# Reshaping a nanobody against a Sin3-associated polypeptide

A tyrosine on a beta strand marked the middle of our site, with a charged loop to one side and a helix of acidic and hydrophobic residues to the other. It belonged to our target, the 18 kDa Sin3-associated polypeptide of green plants.

Target sequence: MAEGQRRPGRQMPPPGRGPPPPPPAKPAAPRLEPVDREKTCPLLLRVFTKVGGHHSDEDFAVRGKEPKDEVQIYTWMDATLRELTDLVKEVAPEARRRDAILSFAFVYPDKRGRFVVREVGRTFSYPNGRRPDSGSKALGDLSFQIGDYLDVAILTQ

Starting nanobody: EVQLVESGGGLVQPGGSLRLSCAASGFSLSYFIMAWFRQAPGKEREGVSGIFSLGGETYYADSVKGRFTISSDNAKNTVYLQMNSLRPEDTAVYYCARARPVFIGRLSERLFDYWGKGTLVTVSS

Backbone model:
Amino acid sequence: MAEGQRRPGRQMPPPGRGPPPPPPAKPAAPRLEPVDREKTCPLLLRVFTKVGGHHSDEDFAVRGKEPKDEVQIYTWMDATLRELTDLVKEVAPEARRRDAILSFAFVYPDKRGRFVVREVGRTFSYPNGRRPDSGSKALGDLSFQIGDYLDVAILTQ
Amino acid sequence: EVQLVESGGGLVQPGGSLRLSCAASGFSLSYFIMAWFRQAPGKEREGVSGIFSLGGETYYADSVKGRFTISSDNAKNTVYLQMNSLRPEDTAVYYCARARPVFIGRLSERLFDYWGKGTLVTVSS
Repeated sequence: MAEGQRRPGRQMPPPGRGPPPPPPAKPAAPRLEPVDREKTCPLLLRVFTKVGGHHSDEDFAVRGKEPKDEVQIYTWMDATLRELTDLVKEVAPEARRRDAILSFAFVYPDKRGRFVVREVGRTFSYPNGRRPDSGSKALGDLSFQIGDYLDVAILTQ
Repeated sequence: EVQLVESGGGLVQPGGSLRLSCAASGFSLSYFIMAWFRQAPGKEREGVSGIFSLGGETYYADSVKGRFTISSDNAKNTVYLQMNSLRPEDTAVYYCARARPVFIGRLSERLFDYWGKGTLVTVSS
């Protein structure tokens, strides 16, 4: 795929981008190459957390009025949802519950220029190896583009 | 290979000053949080001060605010801790450490992945 090489957004897109379709097939999809983090400037990732569900599209509708529970993380395109889960657990006590599930969504403008919240994967806060989660997926594997926000729903059973 | 080498420790009288240096190699320090921790005999290691050059952020523990100043020289890939008005309770081994750039307003030891060997600071008459 495809996008095995690289892909993404253009430098000056028209308003919004369509969501990428999910990859059509099993493991034939290319994996993001590891980043040389020692020599690569990290990207800024604005992370918003909420217990019980994702923020709505309307919560992001006005620039500068984003939800107040923002945390800024600098990271790289090869960061996995497992790595991001561990970082969220540092800043959100509810994510440290043994039964917590984290749902990750990207926040970006759609084709009409309206910000949307699109779920891209879920992780268990404490995986035990018996059930798979999205923890091995990296930002680049999930079509993250620089400038996207990360919305994290902290779900508990 | 990532290395952190502290220097500048020594014996100083109360009220005196020291400047610690942490020379980093194997990575650009501006891409990471750099911090000083200290451990006095019989005590747990504690965060003293941190800097994230790329994000423009600094942090100081309450016990050192106004007396210590952290800075970096990115061209020399070196972090400094200027310690003024030293007190006997500042006596400790001081460690330079690196963390991924998650700035949460305080130093969380478990986020730090590389540590220097430490430099001893003794504040004593």

Nothing here was measured; every structure and every effect on binding was computed. Numbering runs sequentially along each chain, not by an antibody convention.

At the start, the binder's CDR1 lay along target Glu38 to Pro42, CDR2 met target Tyr74, and CDR3 reached from that strand to the helix. Each variant was built on the running best and compared with it.

## Tyr31Lys/Phe32Ile/Phe103Ile

In CDR1, Tyr31 rested on target Lys39 through Pro42, and Phe32 on target Trp76. Phe103 in CDR3 grazed target Gln72. This variant was predicted to lose much of its affinity and was dropped. No reliable complex emerged, so we could only suspect that the target needed the broad CDR1 rings.

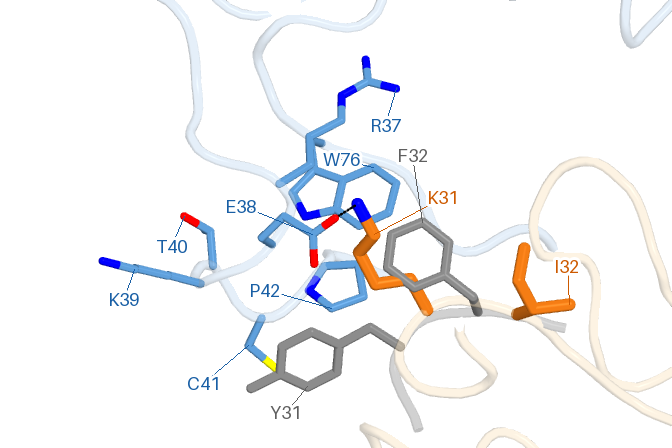
Tyr31Lys/Phe32Ile, with old side chains gray, new ones orange, and target Arg37 to Pro42 and Trp76 blue. Each close-up shows one of several predicted models, with close polar atoms joined by dashes; the description keeps to bonds found in a majority of the models.

## Tyr31Asn/Ile104Val

Binder Tyr31 covered the target loop, while Ile104 in CDR3 touched target Val91. For predicted binding, the pair was strongly detrimental and was not kept. Val104 retained its contact. Asn31 hydrogen-bonded to the backbone of target Thr40 but packed only against Pro42, probably a poor exchange for an aromatic face.

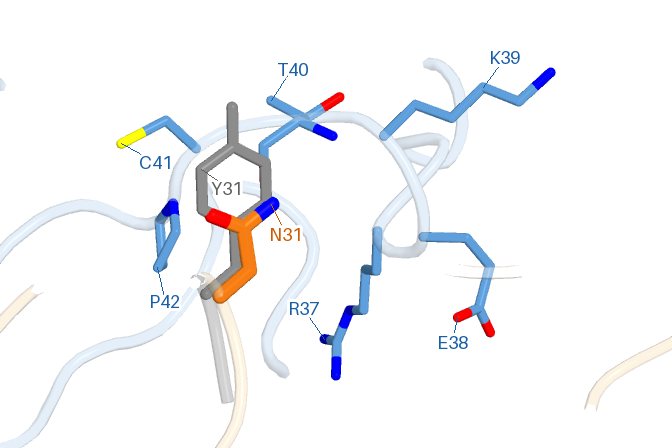
Tyr31Asn beside target Arg37 to Pro42.

## Phe52Trp/Phe103Asn

Phe52 in CDR2 leaned on target Tyr74, and binder Phe103 brushed target Gln72. Our model suggested that these replacements hindered recognition, so the starting design stayed. Trp52 still met Tyr74 and Asn103 made a backbone hydrogen bond with Gln72, but binder Leu54 lost target Cys41. The larger ring may have displaced CDR2.

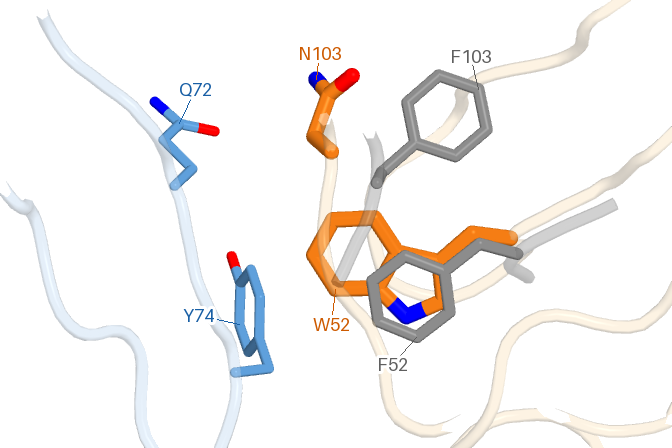
Phe52Trp/Phe103Asn with target Gln72 and Tyr74.

## Phe27Trp/Phe32Gly

Within CDR1, Phe27 contacted target Glu38 and Phe32 contacted target Trp76. Predicted affinity after these replacements stood far below that of the running best, and both were discarded. The binder could not be placed with confidence. Glycine may have left a gap and loosened the loop, though the bulkier tryptophan could also have interfered.

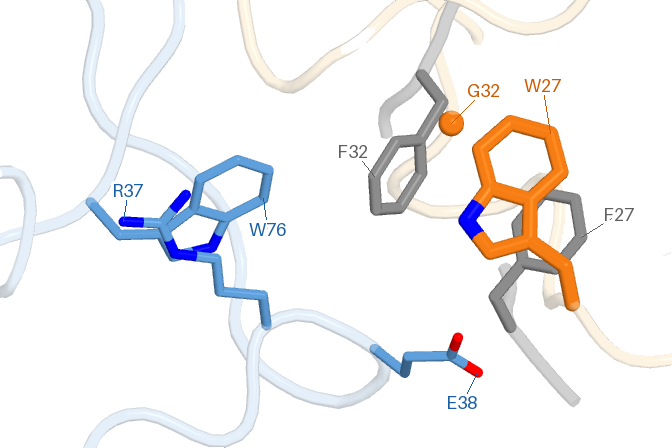
Phe27Trp/Phe32Gly near target Arg37, Glu38 and Trp76.

## Ser28His/Arg98His/Ile104Trp

Target Glu38 shared a backbone hydrogen bond with Ser28 in CDR1 and a salt bridge with Arg98 in CDR3, while binder Ile104 sat against target Val91. Computationally, this variant bound very unfavorably compared with the running best and was set aside. Its placement was too uncertain to interpret, but histidine, shorter and mostly neutral, would be a poor stand-in for that arginine.

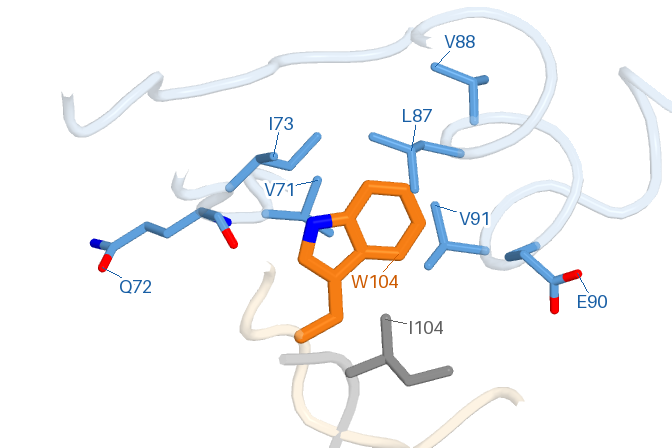
Ile104Trp among target Val71 to Ile73, Leu87 and Val91.

## Gly55Ala/Val102Ile

Gly55 in CDR2 scarcely reached target Tyr74, and Val102 in CDR3 lay against target Ile73 and Leu87. This variant was predicted to gain affinity and became the running best. Ala55 now packed against Tyr74, whereas Ile102 kept only Leu87 and binder Ile104 left target Val91. Alanine's methyl group plausibly filled space beside the ring, although neither replacement was tested alone.

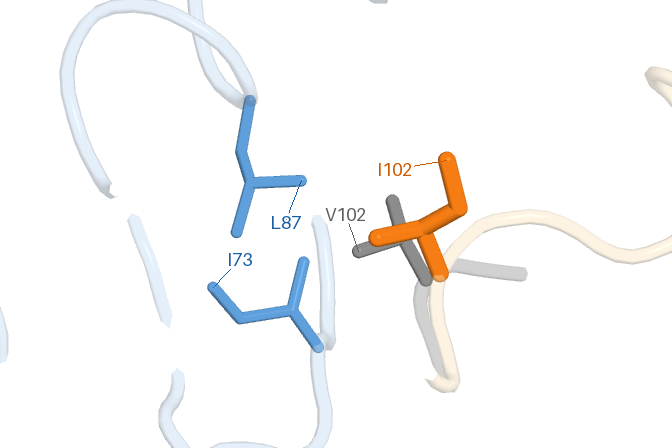
Val102Ile with target Ile73 and Leu87.

## Ser28Thr/Ser108Arg

Binder Ser28 held target Glu38 backbone to backbone, while Ser108 in CDR3 had no lasting partner. For binding, the pair was computed to be beneficial, and both were carried forward. Thr28 preserved the hydrogen bond, and Arg108 came near target Arg96, a like charge. These contacts did not explain the gain.

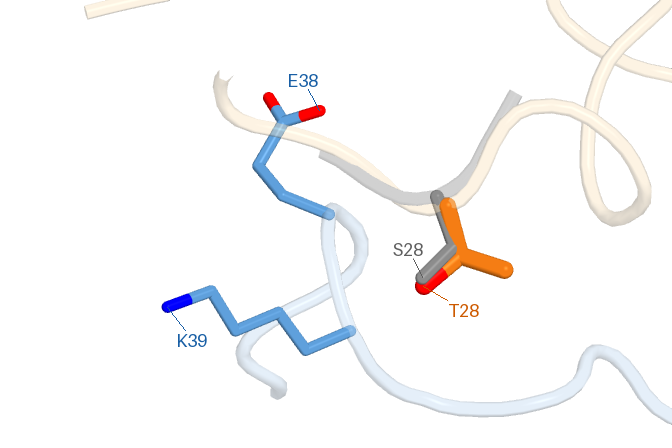
Ser28Thr beside target Glu38 and Lys39.

## Arg100Leu/Pro101Arg/Phe103Leu

In CDR3, Arg100 formed a salt bridge with target Glu83 but sat near the positive target Arg37. Pro101 touched target Pro42, Tyr74 and Trp76 and hydrogen-bonded to the Tyr74 backbone. Phe103 by now had no steady partner. Our model suggested that the three replacements enhanced recognition, making this the running best.

Leu100 only skimmed target Trp76, Arg101 lay on target Leu87, and Leu103 met target Glu90 and Val91. Binder Ile102 left Leu87, taking over the backbone bond to Tyr74 and packing against Tyr74 and Trp76. In this arrangement binder Ile104 also bonded to the backbone of target Gln72, and binder Arg108 paired with target Glu90. CDR3 seemed to have slipped by one residue, perhaps fitting strand and helix better, an effect we could assign only to the whole set.

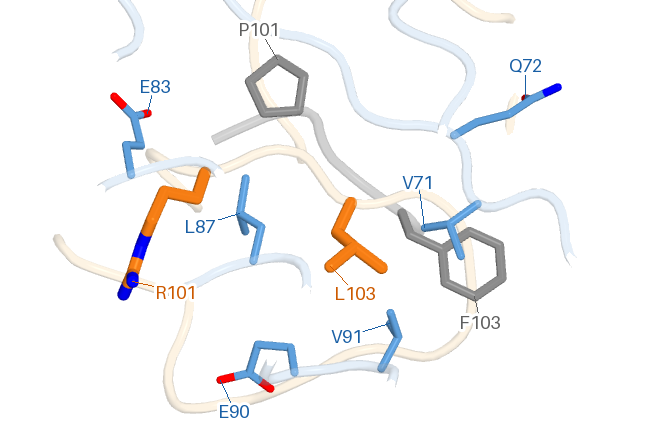
Pro101Arg/Phe103Leu, with the old binder overlaid on the new pose, near target Val71, Gln72, Glu83, Leu87, Glu90 and Val91.

## Gly56Asp/Leu103Phe

Gly56 in CDR2 made no stable contact, and binder Leu103 rested on target Glu90 and Val91. Modelled affinity fell far below that of the running best, which was retained. Asp56 found no partner. Phe103 reached target Val71, Leu87 and Val91, but the binder's hydrogen bonds to the backbones of target Gln72, Tyr74 and Glu90 disappeared. The ring may have pried CDR3 off the strand.

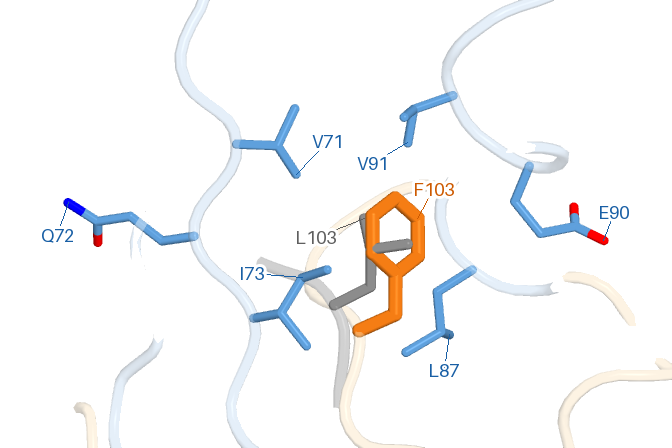
Leu103Phe amid target Val71 to Ile73, Leu87, Glu90 and Val91.

## Thr28Val/Tyr31Asn/Arg101Trp

Binder Thr28 bonded to target Glu38, binder Tyr31 spanned target Lys39 through Pro42, and binder Arg101 touched target Leu87. Computationally, this variant bound less favorably than the running best and was not adopted.

Val28 kept the backbone bond and added target Lys39, while Trp101 spread over target Glu83, Asp86, Leu87 and Glu90. However, Asn31 covered only Cys41 and Pro42, and binder Arg108 and Arg110 lost some contact with Glu90. The added packing apparently could not repay those losses.

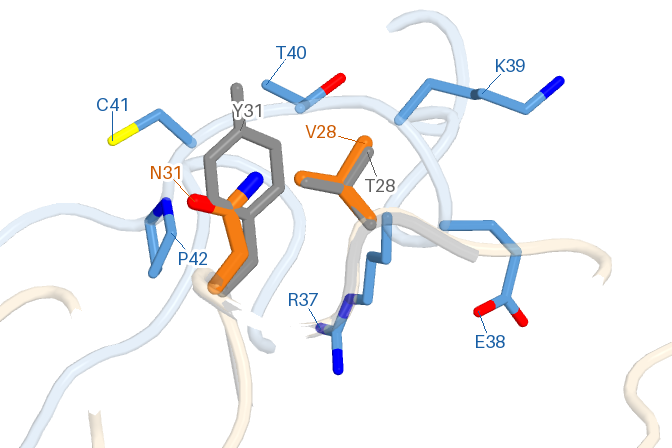
Thr28Val/Tyr31Asn along target Arg37 to Pro42.

## Phe32Met/Leu54Ile

Binder Phe32 now touched target Glu38 and Trp76, and Leu54 in CDR2 nestled against target Cys41, Pro42 and Tyr74. This variant was predicted to lose a great deal of affinity and was dropped. Met32 kept only Glu38, and Ile54 only Cys41. Both remained hydrophobic yet missed the target's aromatic rings, suggesting that shape mattered here.

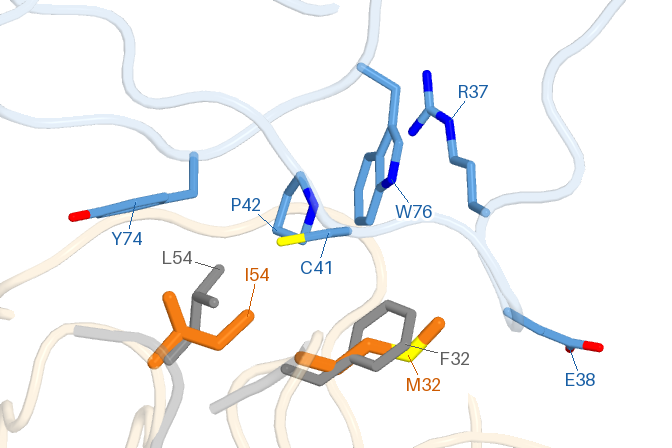
Phe32Met/Leu54Ile with target Glu38, Cys41, Pro42, Tyr74 and Trp76.

## Gly26Leu/Arg98Phe

Gly26 in CDR1 lay at the fringe of target Glu38, the salt-bridge partner of binder Arg98. For predicted binding, this pair was highly detrimental and went no further. Leu26 stayed marginal and Phe98 made no lasting contact. Binder Thr28 gained a hydrogen bond to the Glu38 backbone, but the lost charge pair probably counted for more, as the earlier histidine variant also hinted.

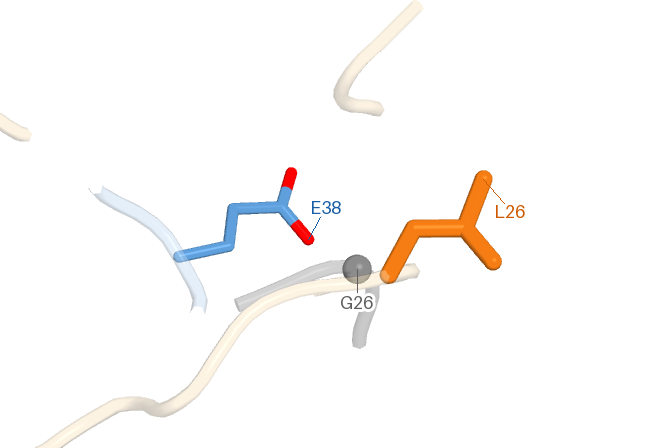
Gly26Leu next to target Glu38.

## Arg110Leu/Leu111Ile

Late in CDR3, Arg110 formed a salt bridge with target Glu90, and Leu111 lay against target Leu87 and Glu90. Our model suggested that these replacements severely hindered recognition, so neither was kept. Both new residues lost touch with the target, and binder Arg108 let go of Glu90. Binder Arg101 picked up that glutamate and binder Arg106 met target Val91, apparently too little to restore the hold on the helix.

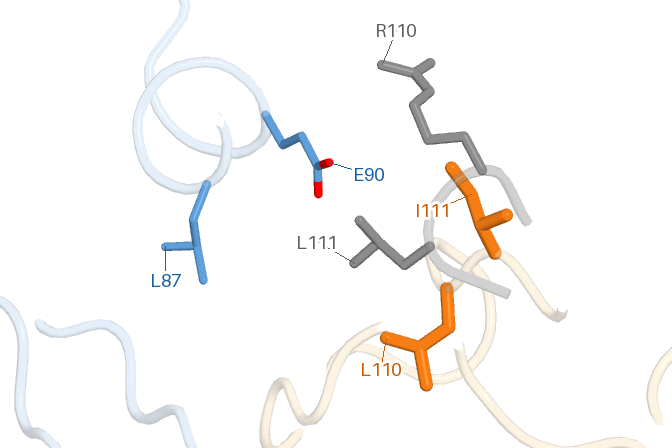
Arg110Leu/Leu111Ile beside target Leu87 and Glu90.

## Leu54Tyr/Leu103Thr

Binder Leu54 fitted against target Cys41, Pro42 and Tyr74, and binder Leu103 against target Glu90 and Val91. Expected affinity stood far below that of the running best, which remained unchanged. With no trustworthy pose, the cause was uncertain. Tyrosine may have been too large for the first site, or threonine too small and polar for the second.

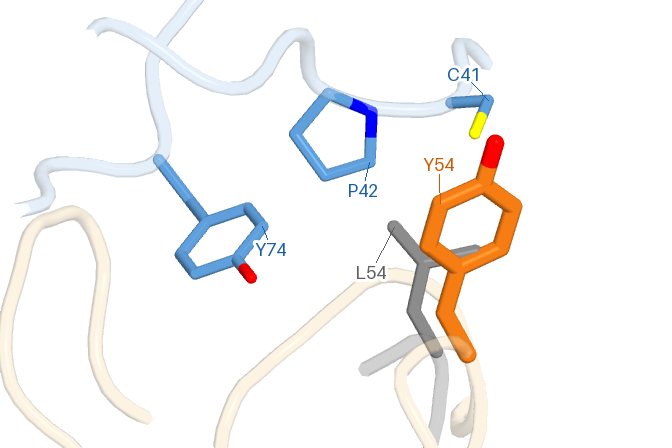
Leu54Tyr with target Cys41, Pro42 and Tyr74.

## Ile102Val/Ile104Pro

Binder Ile102 and Ile104 paired backbone to backbone with target Tyr74 and Gln72, respectively, and together covered those residues and Trp76. Computationally, this variant bound far less favorably than the running best and was rejected. Val102 merely grazed target Ile73 and Pro104 had no stable partner, although binder Arg101 gained a salt bridge with target Glu83. Proline lacks an amide hydrogen and constrains the backbone, so it plausibly broke the pairing, while valine offered less surface.

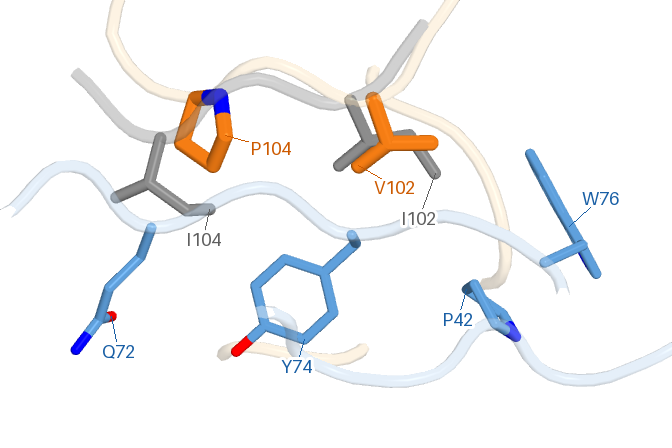
Ile102Val/Ile104Pro near target Pro42, Gln72, Tyr74 and Trp76.

## What the target wanted

The best design overall carried Ser28Thr/Gly55Ala/Arg100Leu/Pro101Arg/Val102Ile/Phe103Leu/Ser108Arg. It was predicted to bind far better than the starting nanobody, with a confidently modelled interface.

Final sequence: EVQLVESGGGLVQPGGSLRLSCAASGFTLSYFIMAWFRQAPGKEREGVSGIFSLAGETYYADSVKGRFTISSDNAKNTVYLQMNSLRPEDTAVYYCARALRILIGRLRERLFDYWGKGTLVTVSS

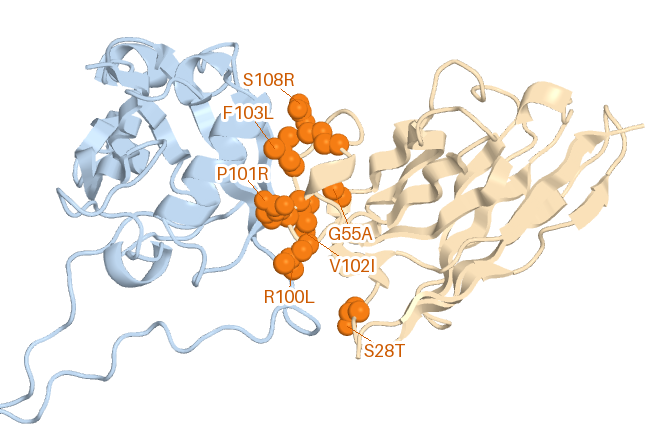
The whole final complex, with the target pale blue, the binder pale orange, and side chains that differ from the start as orange spheres.

At the target loop, the predictions favored aromatic binder residues at 27, 31 and 32, with Thr28 bonding to the backbone of target Glu38 and Arg98 answering its charge. Around target Tyr74, they favored the closely fitted hydrophobic side chains of binder Phe52, Leu54 and Ala55.

In CDR3, they favored an aliphatic run, with Ile102 and Ile104 paired to the target strand and Leu103 facing the helix. There, binder Arg101 and Leu111 covered target Leu87, while binder Arg108 and Arg110 supplied positive charge to target Glu90.

Because replacements always came in groups, these preferences remained inferences. The predictions argued against removing the CDR1 rings, reshaping Leu54, neutralizing the arginines paired with Glu38 and Glu90, or disturbing the strand pairing with bulk or proline.